# Fitting an antibody to a surface of mixed chemistry

How does a binder cover greasy side chains when charged ones lie right beside them? Burying hydrocarbon is favorable, but burying a charge without a partner is costly. An excisionase family DNA binding protein from Hydromonas duriensis poses this problem to an antibody Fv.

Target: MKTKNMEKTNFTKNQFISTGGVAKRLGLSSVTVQKMVDEGVLAAFKTMGGHRRVLLESVENFERDIARQLSGGGDVKERDVP

Starting design: VH: QVQLKQSDAELVKPGASVKISCKASGYKFLLFAVHWVKQKPEQGLDWIGYIFEEIGMYKYNEKFKDKVTLTADKSSSTASMHLNSLTSEDSAVYFCKRFSEDRMYWGQGTTLTVSS VL: DILMTQSHKFMSTSVGDRVSITCKASQDIVFFIAWYQQKPGRSPKVLIYSASRRLTGVPDRFTGSGSGTDFTLTISNVQSEDLTDYFCQQYKKLPRTFGVGTKLELK

This is the structural model for those sequences.
Amino acid sequence: MKTKNMEKTNFTKNQFISTGGVAKRLGLSSVTVQKMVDEGVLAAFKTMGGHRRVLLESVENFERDIARQLSGGGDVKERDVP
Amino acid sequence: QVQLKQSDAELVKPGASVKISCKASGYKFLLFAVHWVKQKPEQGLDWIGYIFEEIGMYKYNEKFKDKVTLTADKSSSTASMHLNSLTSEDSAVYFCKRFSEDRMYWGQGTTLTVSS
Amino acid sequence: DILMTQSHKFMSTSVGDRVSITCKASQDIVFFIAWYQQKPGRSPKVLIYSASRRLTGVPDRFTGSGSGTDFTLTISNVQSEDLTDYFCQQYKKLPRTFGVGTKLELK
Repeated sequence: MKTKNMEKTNFTKNQFISTGGVAKRLGLSSVTVQKMVDEGVLAAFKTMGGHRRVLLESVENFERDIARQLSGGGDVKERDVP
Repeated sequence: QVQLKQSDAELVKPGASVKISCKASGYKFLLFAVHWVKQKPEQGLDWIGYIFEEIGMYKYNEKFKDKVTLTADKSSSTASMHLNSLTSEDSAVYFCKRFSEDRMYWGQGTTLTVSS
Repeated sequence: DILMTQSHKFMSTSVGDRVSITCKASQDIVFFIAWYQQKPGRSPKVLIYSASRRLTGVPDRFTGSGSGTDFTLTISNVQSEDLTDYFCQQYKKLPRTFGVGTKLELK
């Protein structure tokens, strides 16, 4: 039981996915995903070989945010309302 | 080379609205996300939100969603933050910043003073 | 929201000493933390990102360490210009959140 919890915690909390995997998952172009990563929309780091690794939890949080906006949660205003 | 140039300090009365602007000098177009941060001396730093006009994405900190509206004009390389219904609690220095893993630039800050 | 706690608002030190400033996250942030230095009247300056990666131009007497929830900024051979404010910030999750800061002052 405790061994399973430790293994689940390590794998679940620290799982990383490629930018290509993110693009497929979100239905976005690889270029858009790279911009999201480079500009801090998604939590990520570069490996020594220069490959971007995106925190899976960050992608899940992003999906949750989008779902909340579509259901009318958050801000009901149009983006350019002043 | 790249700088974020913010608009000048503002002194405004309670109840008014204000716009703070952030221009990305050295770019023809605004091609990156602009984050906004509020700093009060006694309370430290609060992240307000970001706008990434190029790809149509934005996020507000829930704490500021009724106070702040973020806009951006990609073609003029300018982002703006609009604050409404100002009170003394809105007196602070406001920063725009670019946030990237190894490219974290800050604007010079815009001091907002809300006073009678 | 992820709470970032710097347990000491003030720390006293002497020039030439070694000082460690701590920051604790309320949730696992892996290594998605940055350390800032801020002098009065100035914008924050990034020292460390990804927990331990020093930004170009930052002196090597500044080192970052830790992972998960417990992080440390260590300043070896403290210089007089280092006697200022230091903040941690997590960037794993939105909203971004900051520690309240630690002011390093002369003993």

H: and L: mark the heavy and light chains, each numbered sequentially; target residues have no prefix. All structures and outcomes here are computed, not measured, and may be mistaken. Each round is compared with the parent, the best design so far.

## K to L at position L:93, R to T at L:96

Is this variant a predicted upgrade or downgrade? An upgrade, and it becomes the parent. In CDR-L3, L:K93 only grazes N61, whereas leucine rests against E57 and N61. L:T96 gives up arginine's hydrogen bond to the G40 backbone. The pose shifts, adding hydrogen bonds from L:D28 to N14 and from the H:A33 and L:L94 backbones to E39 and N61, respectively. Better seating plausibly outweighs the lost bond.

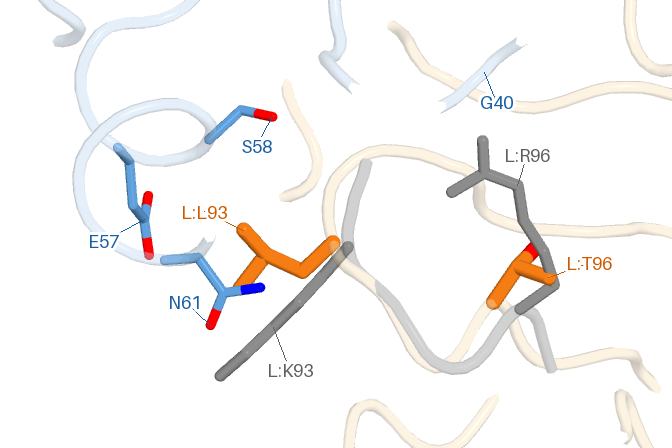
Replacements at L:93 and L:96 near G40, E57 and N61, with old side chains gray, new ones orange and target residues blue. Here and below, any dashes link polar atoms that lie close in one sampled model; the text counts only contacts that most of the models share.

## R to P at position H:98, D to A at L:28

Stronger, weaker or unchanged: where does the prediction fall? Far weaker. Proline forfeits the CDR-H3 salt bridge to E39, and alanine the hydrogen bond to N14. Removing arginine may also disturb the loop's shape.

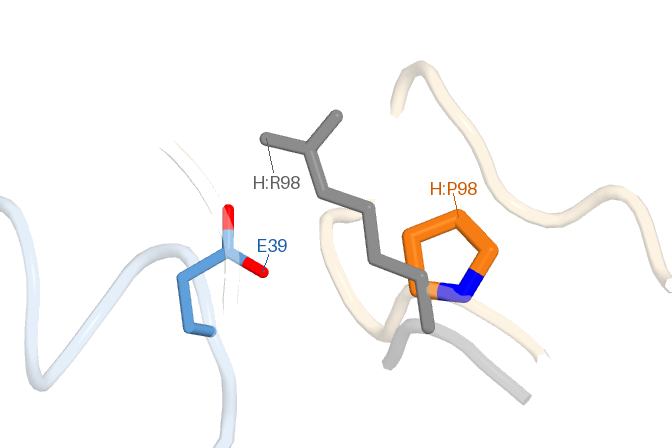
R to P at H:98, beside E39.

## I to G at position H:55, Y to E at H:58

How does modelled engagement change? It weakens greatly, and no reliable pose emerges. In the parent's CDR-H2, H:I55 covers T32, while H:Y58 contacts Q69 and D75. Glycine offers no side chain for packing, and glutamate might repel D75.

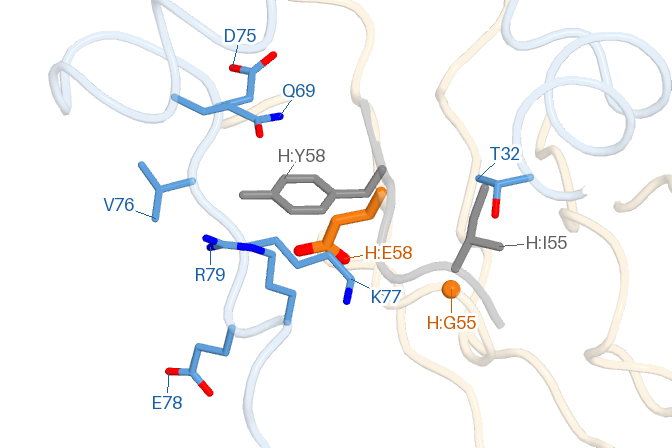
Replacements at H:55 and H:58, overlaid on the parent's pose near T32, Q69 and D75.

## I to V at position H:55, F to L at L:31

Should we expect an upgrade or a downgrade? A downgrade. H:V55 still meets T32, and L:L31 still meets F45. The contacts leave this unexplained, though smaller side chains may cover their partners less fully.

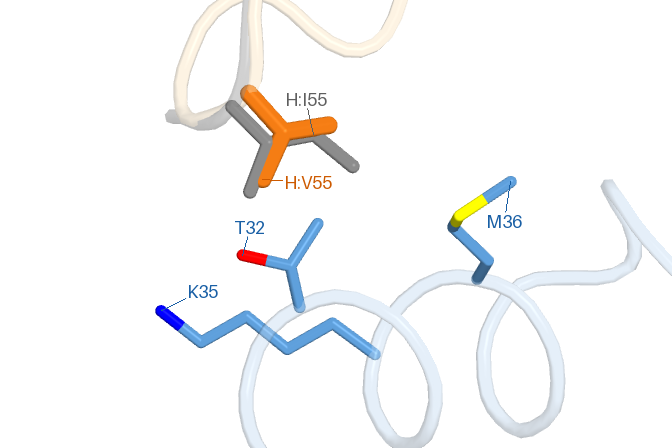
I to V at H:55, near T32, K35 and M36.

## R to Y at position H:98, Q to M at L:27, F to I at L:31, F to M at L:32

Does this set predict a stronger binder, a weaker one or no change? Much weaker, without a trustworthy pose. L:Q27 hardly reaches E57, but H:R98 pairs with E39, and the CDR-L1 rings cover F45, F16, A43, A44 and L55. Stripping that hydrophobic cover probably contributes.

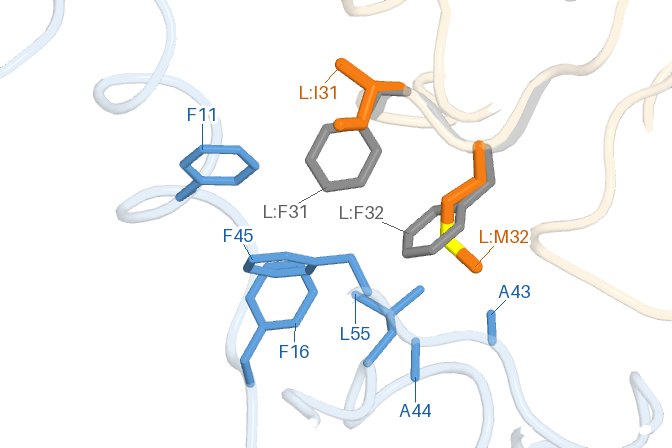
Replacements at L:31 and L:32, overlaid on the parent's pose near F16, F45 and L55.

## F to L at position H:32, L to P at L:93

What happens to computed engagement? It drops sharply, in a different pose. H:32 leaves E39 and merely brushes Q69, while L:P93 loses leucine's hold on E57 and N61. Proline may distort CDR-L3.

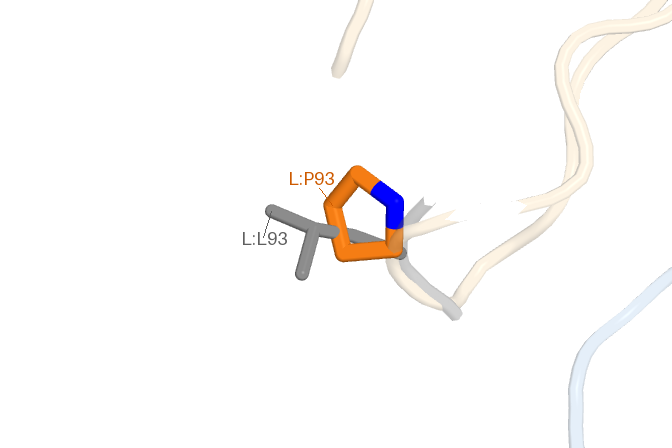
L to P at L:93, with the parent overlaid on the new pose and no target residue near enough to draw.

## I to L at position H:51, F to I at H:52

Upgrade or downgrade in predicted binding? A large downgrade. H:51 makes no lasting contact either way. H:F52 lies against K35 and E39, but isoleucine only skims V41. The pose shifts and the H:E54 salt bridge to K35 disappears, suggesting that H:52 helps seat its neighbor.

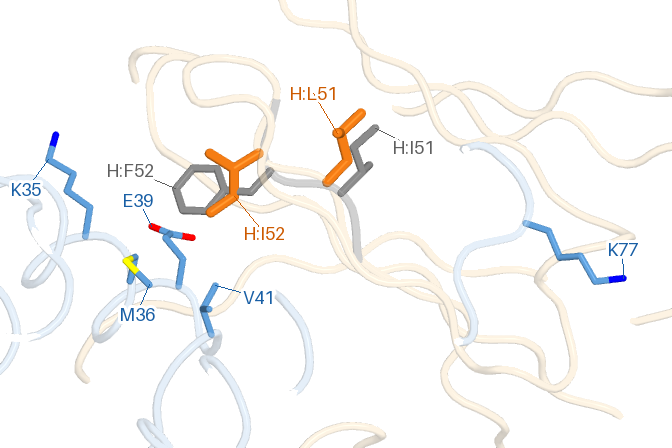
Replacements at H:51 and H:52, near K35, E39 and V41.

## F to V at position H:52, F to T at L:32

Which way is binding expected to go, if it moves? Far weaker, with no credible pose. One lost ring covered K35 and E39, the other the patch around F16 and L55. Short, branched substitutes probably cannot span these surfaces.

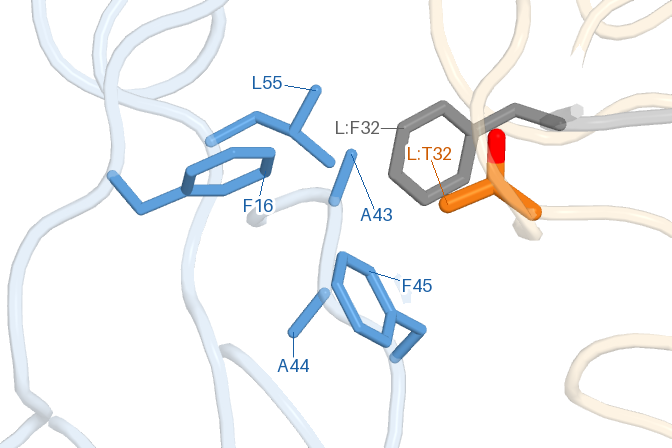
F to T at L:32, near F16, A43, A44 and L55.

## G to Y at position H:56, E to D at H:101

How does predicted engagement respond? It weakens. H:Y56 gains a backbone hydrogen bond to Q69, but H:D101 sits near the like-charged D38, which glutamate barely reached. The pose shifts and CDR-L3 loses N61, so the cost may extend beyond repulsion.

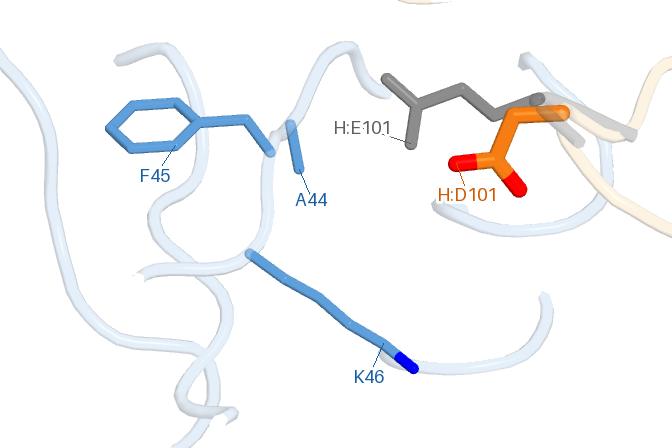
E to D at H:101, near A44, F45 and K46.

## F to H at position H:32, F to I at H:99, V to Y at L:30, K to A at L:92

Does the model give an upgrade or a downgrade? An upgrade, and all four carry forward. H:H32 keeps the packing on E39 and adds a hydrogen bond. L:30 moves from N14 onto Q15, F16 and L55, and L:Q27 gains a hydrogen bond to E57. Meanwhile H:I99 loosens from E39 and G40, and the salt bridges from L:92 to E57 and H:R98 to E39 vanish. Wider aromatic cover and a new polar partner may compensate, but no replacement is isolated.

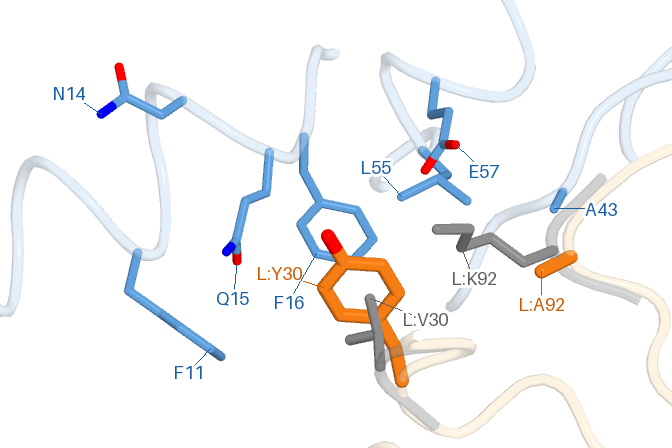
Replacements at L:30 and L:92, near Q15, F16, L55 and E57.

## S to D at position H:100, R to I at H:103, I to V at L:29, F to L at L:32

Is the predicted binder stronger, weaker or the same? Weaker. H:103 and L:29 have no stable target contacts before or after. H:D100 brings a previously uninvolved position into likely repulsion with D38, and L:L32 contacts A44 and F45 but abandons F16, A43 and L55.

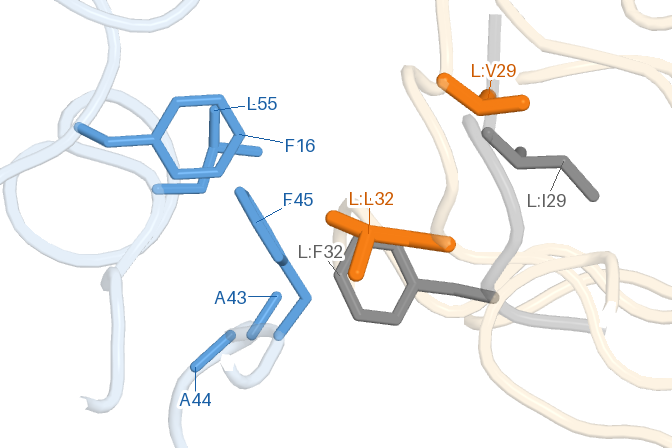
Replacements at L:29 and L:32, near F16, A44, F45 and L55.

## F to W at position H:52, Y to F at H:58, E to D at H:101, L to S at L:93

What does this do to modelled engagement? It weakens it greatly. H:W52 adds M36 and V41, and H:F58 settles against Q69. However, H:D101 loses the parent's salt bridge to K46 while staying near D38, L:S93 releases E57 and S58, and H:E54 leaves K35. The added packing apparently cannot repay these losses.

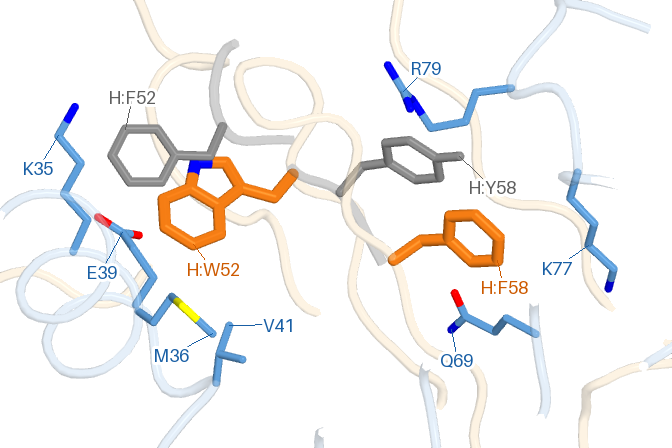
Replacements at H:52 and H:58, near K35, M36, V41 and Q69.

## E to S at position H:53, M to L at H:57

A computed upgrade or downgrade? Neither; a sideways move, so the parent stays. H:53 remains clear of the target. H:L57 keeps methionine's contacts with M36 and F62 and adds V41, suggesting either hydrophobic side chain serves.

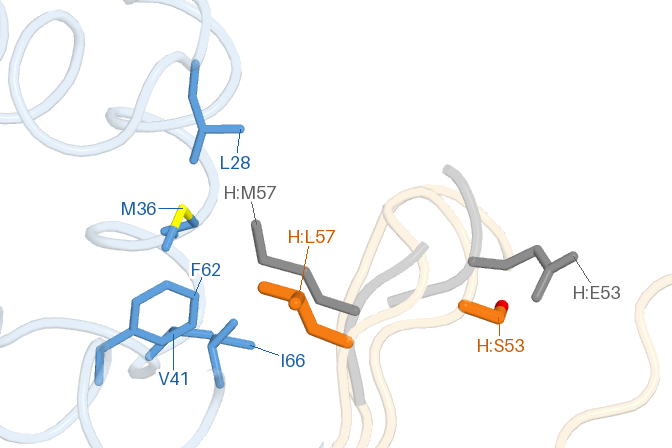
Replacements at H:53 and H:57, near M36, V41 and F62.

## A to G at position H:33, F to L at H:52, L to R at L:93, L to Y at L:94

Where does this set fall in predicted strength? Much weaker, with no dependable pose. All four original residues touch the target: H:A33 and H:F52 at E39, L:L93 at E57 and S58, L:L94 at V41 and N61. The bulkier CDR-L3 residues may fit poorly, though blame cannot be assigned.

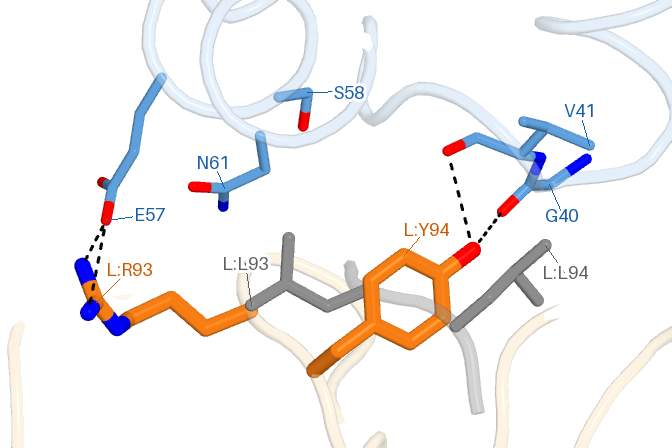
Replacements at L:93 and L:94, near V41, E57 and N61.

## Y to R at position H:58, F to Y at L:32

How is engagement expected to change? It falls steeply. H:58 only grazes Q69 either way. L:Y32 hydrogen-bonds to the A44 backbone but loses F16 and L55, perhaps because its hydroxyl pulls the ring off the greasy patch.

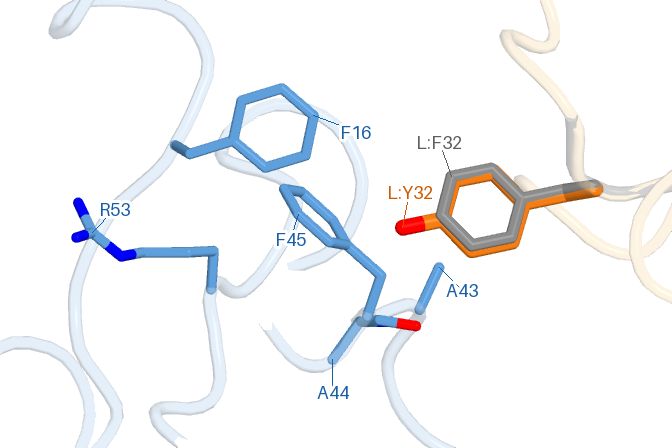
F to Y at L:32 near F16, A43 and A44, with the parent overlaid on the new pose.

## Y to F at position H:50, F to M at H:52, Y to F at L:30, L to W at L:94

Is this a modelled upgrade or downgrade? A large downgrade. H:F50 and H:M52 keep their partners, L:F30 trades F16 for F11, and L:W94 adds a hydrogen bond to the V41 backbone. Elsewhere H:A33, H:E54 and L:Q27 lose contacts, but these hardly explain so large a drop.

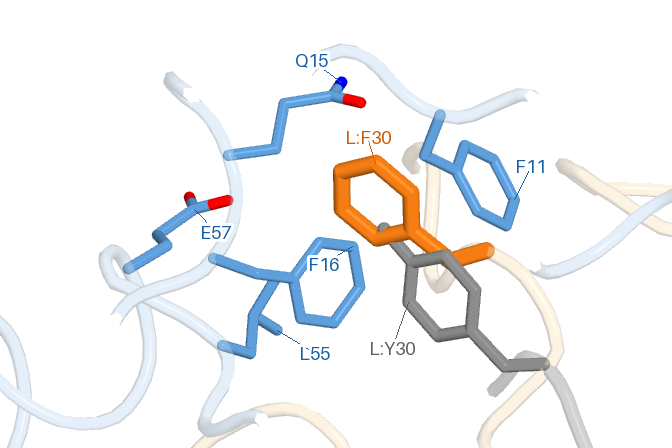
Y to F at L:30, near F11, Q15, F16 and L55.

## F to L at position H:52, I to Q at H:99

Stronger, weaker or no change in the prediction? Essentially no change, and the parent stays. H:L52 retains K35 and E39, although H:E54 loses its packing on K35. H:99 remains peripheral to D38, E39 and G40. An aromatic ring therefore seems dispensable at H:52, at least in this pairing.

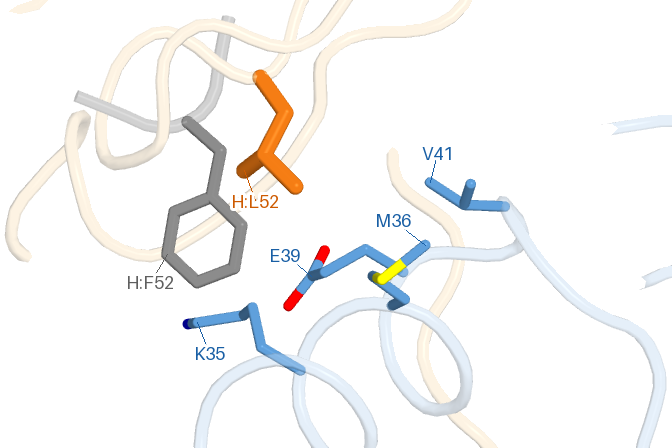
F to L at H:52, near K35 and E39.

## What this target wants

The best design combines the replacements from rounds 1 and 10. It is predicted to bind far better than the start, with a confidently modelled interface.

Final design: VH: QVQLKQSDAELVKPGASVKISCKASGYKFLLHAVHWVKQKPEQGLDWIGYIFEEIGMYKYNEKFKDKVTLTADKSSSTASMHLNSLTSEDSAVYFCKRISEDRMYWGQGTTLTVSS VL: DILMTQSHKFMSTSVGDRVSITCKASQDIYFFIAWYQQKPGRSPKVLIYSASRRLTGVPDRFTGSGSGTDFTLTISNVQSEDLTDYFCQQYALLPTTFGVGTKLELK

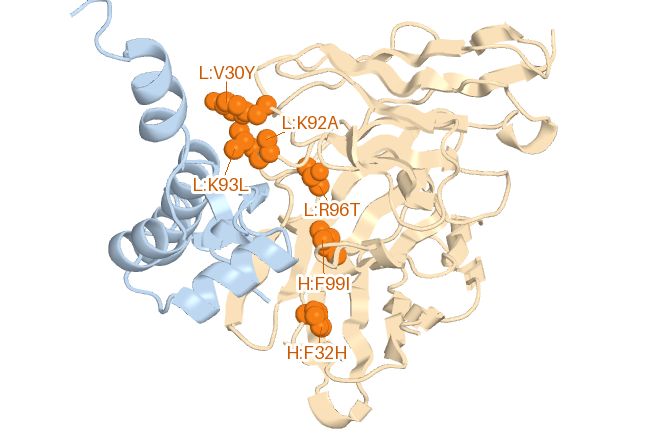
The final complex, target pale blue and binder pale orange, with side chains differing from the start as orange spheres.

The predictions favor aromatic cover from CDR-L1: L:Y30 and L:F32 over F16 and L55, and L:F31 on F45. Leucines at L:93 and L:94 suit the surface around E57, S58 and V41. On the heavy chain, they favor H:Y50 against V41, H:I55 against T32, phenylalanine or leucine at H:52, and methionine or leucine at H:57.

Around this packing, they favor hydrogen bonds to E39 from H:H32, H:H35 and the H:A33 backbone, with salt bridges from H:E54 to K35, H:K59 to D65 and H:E101 to K46.

They disfavor replacing L:F32, putting β-branched residues at H:52, adding aspartate near D38, and placing proline at H:98 or L:93. Because replacements always come in groups, each of these preferences remains an inference.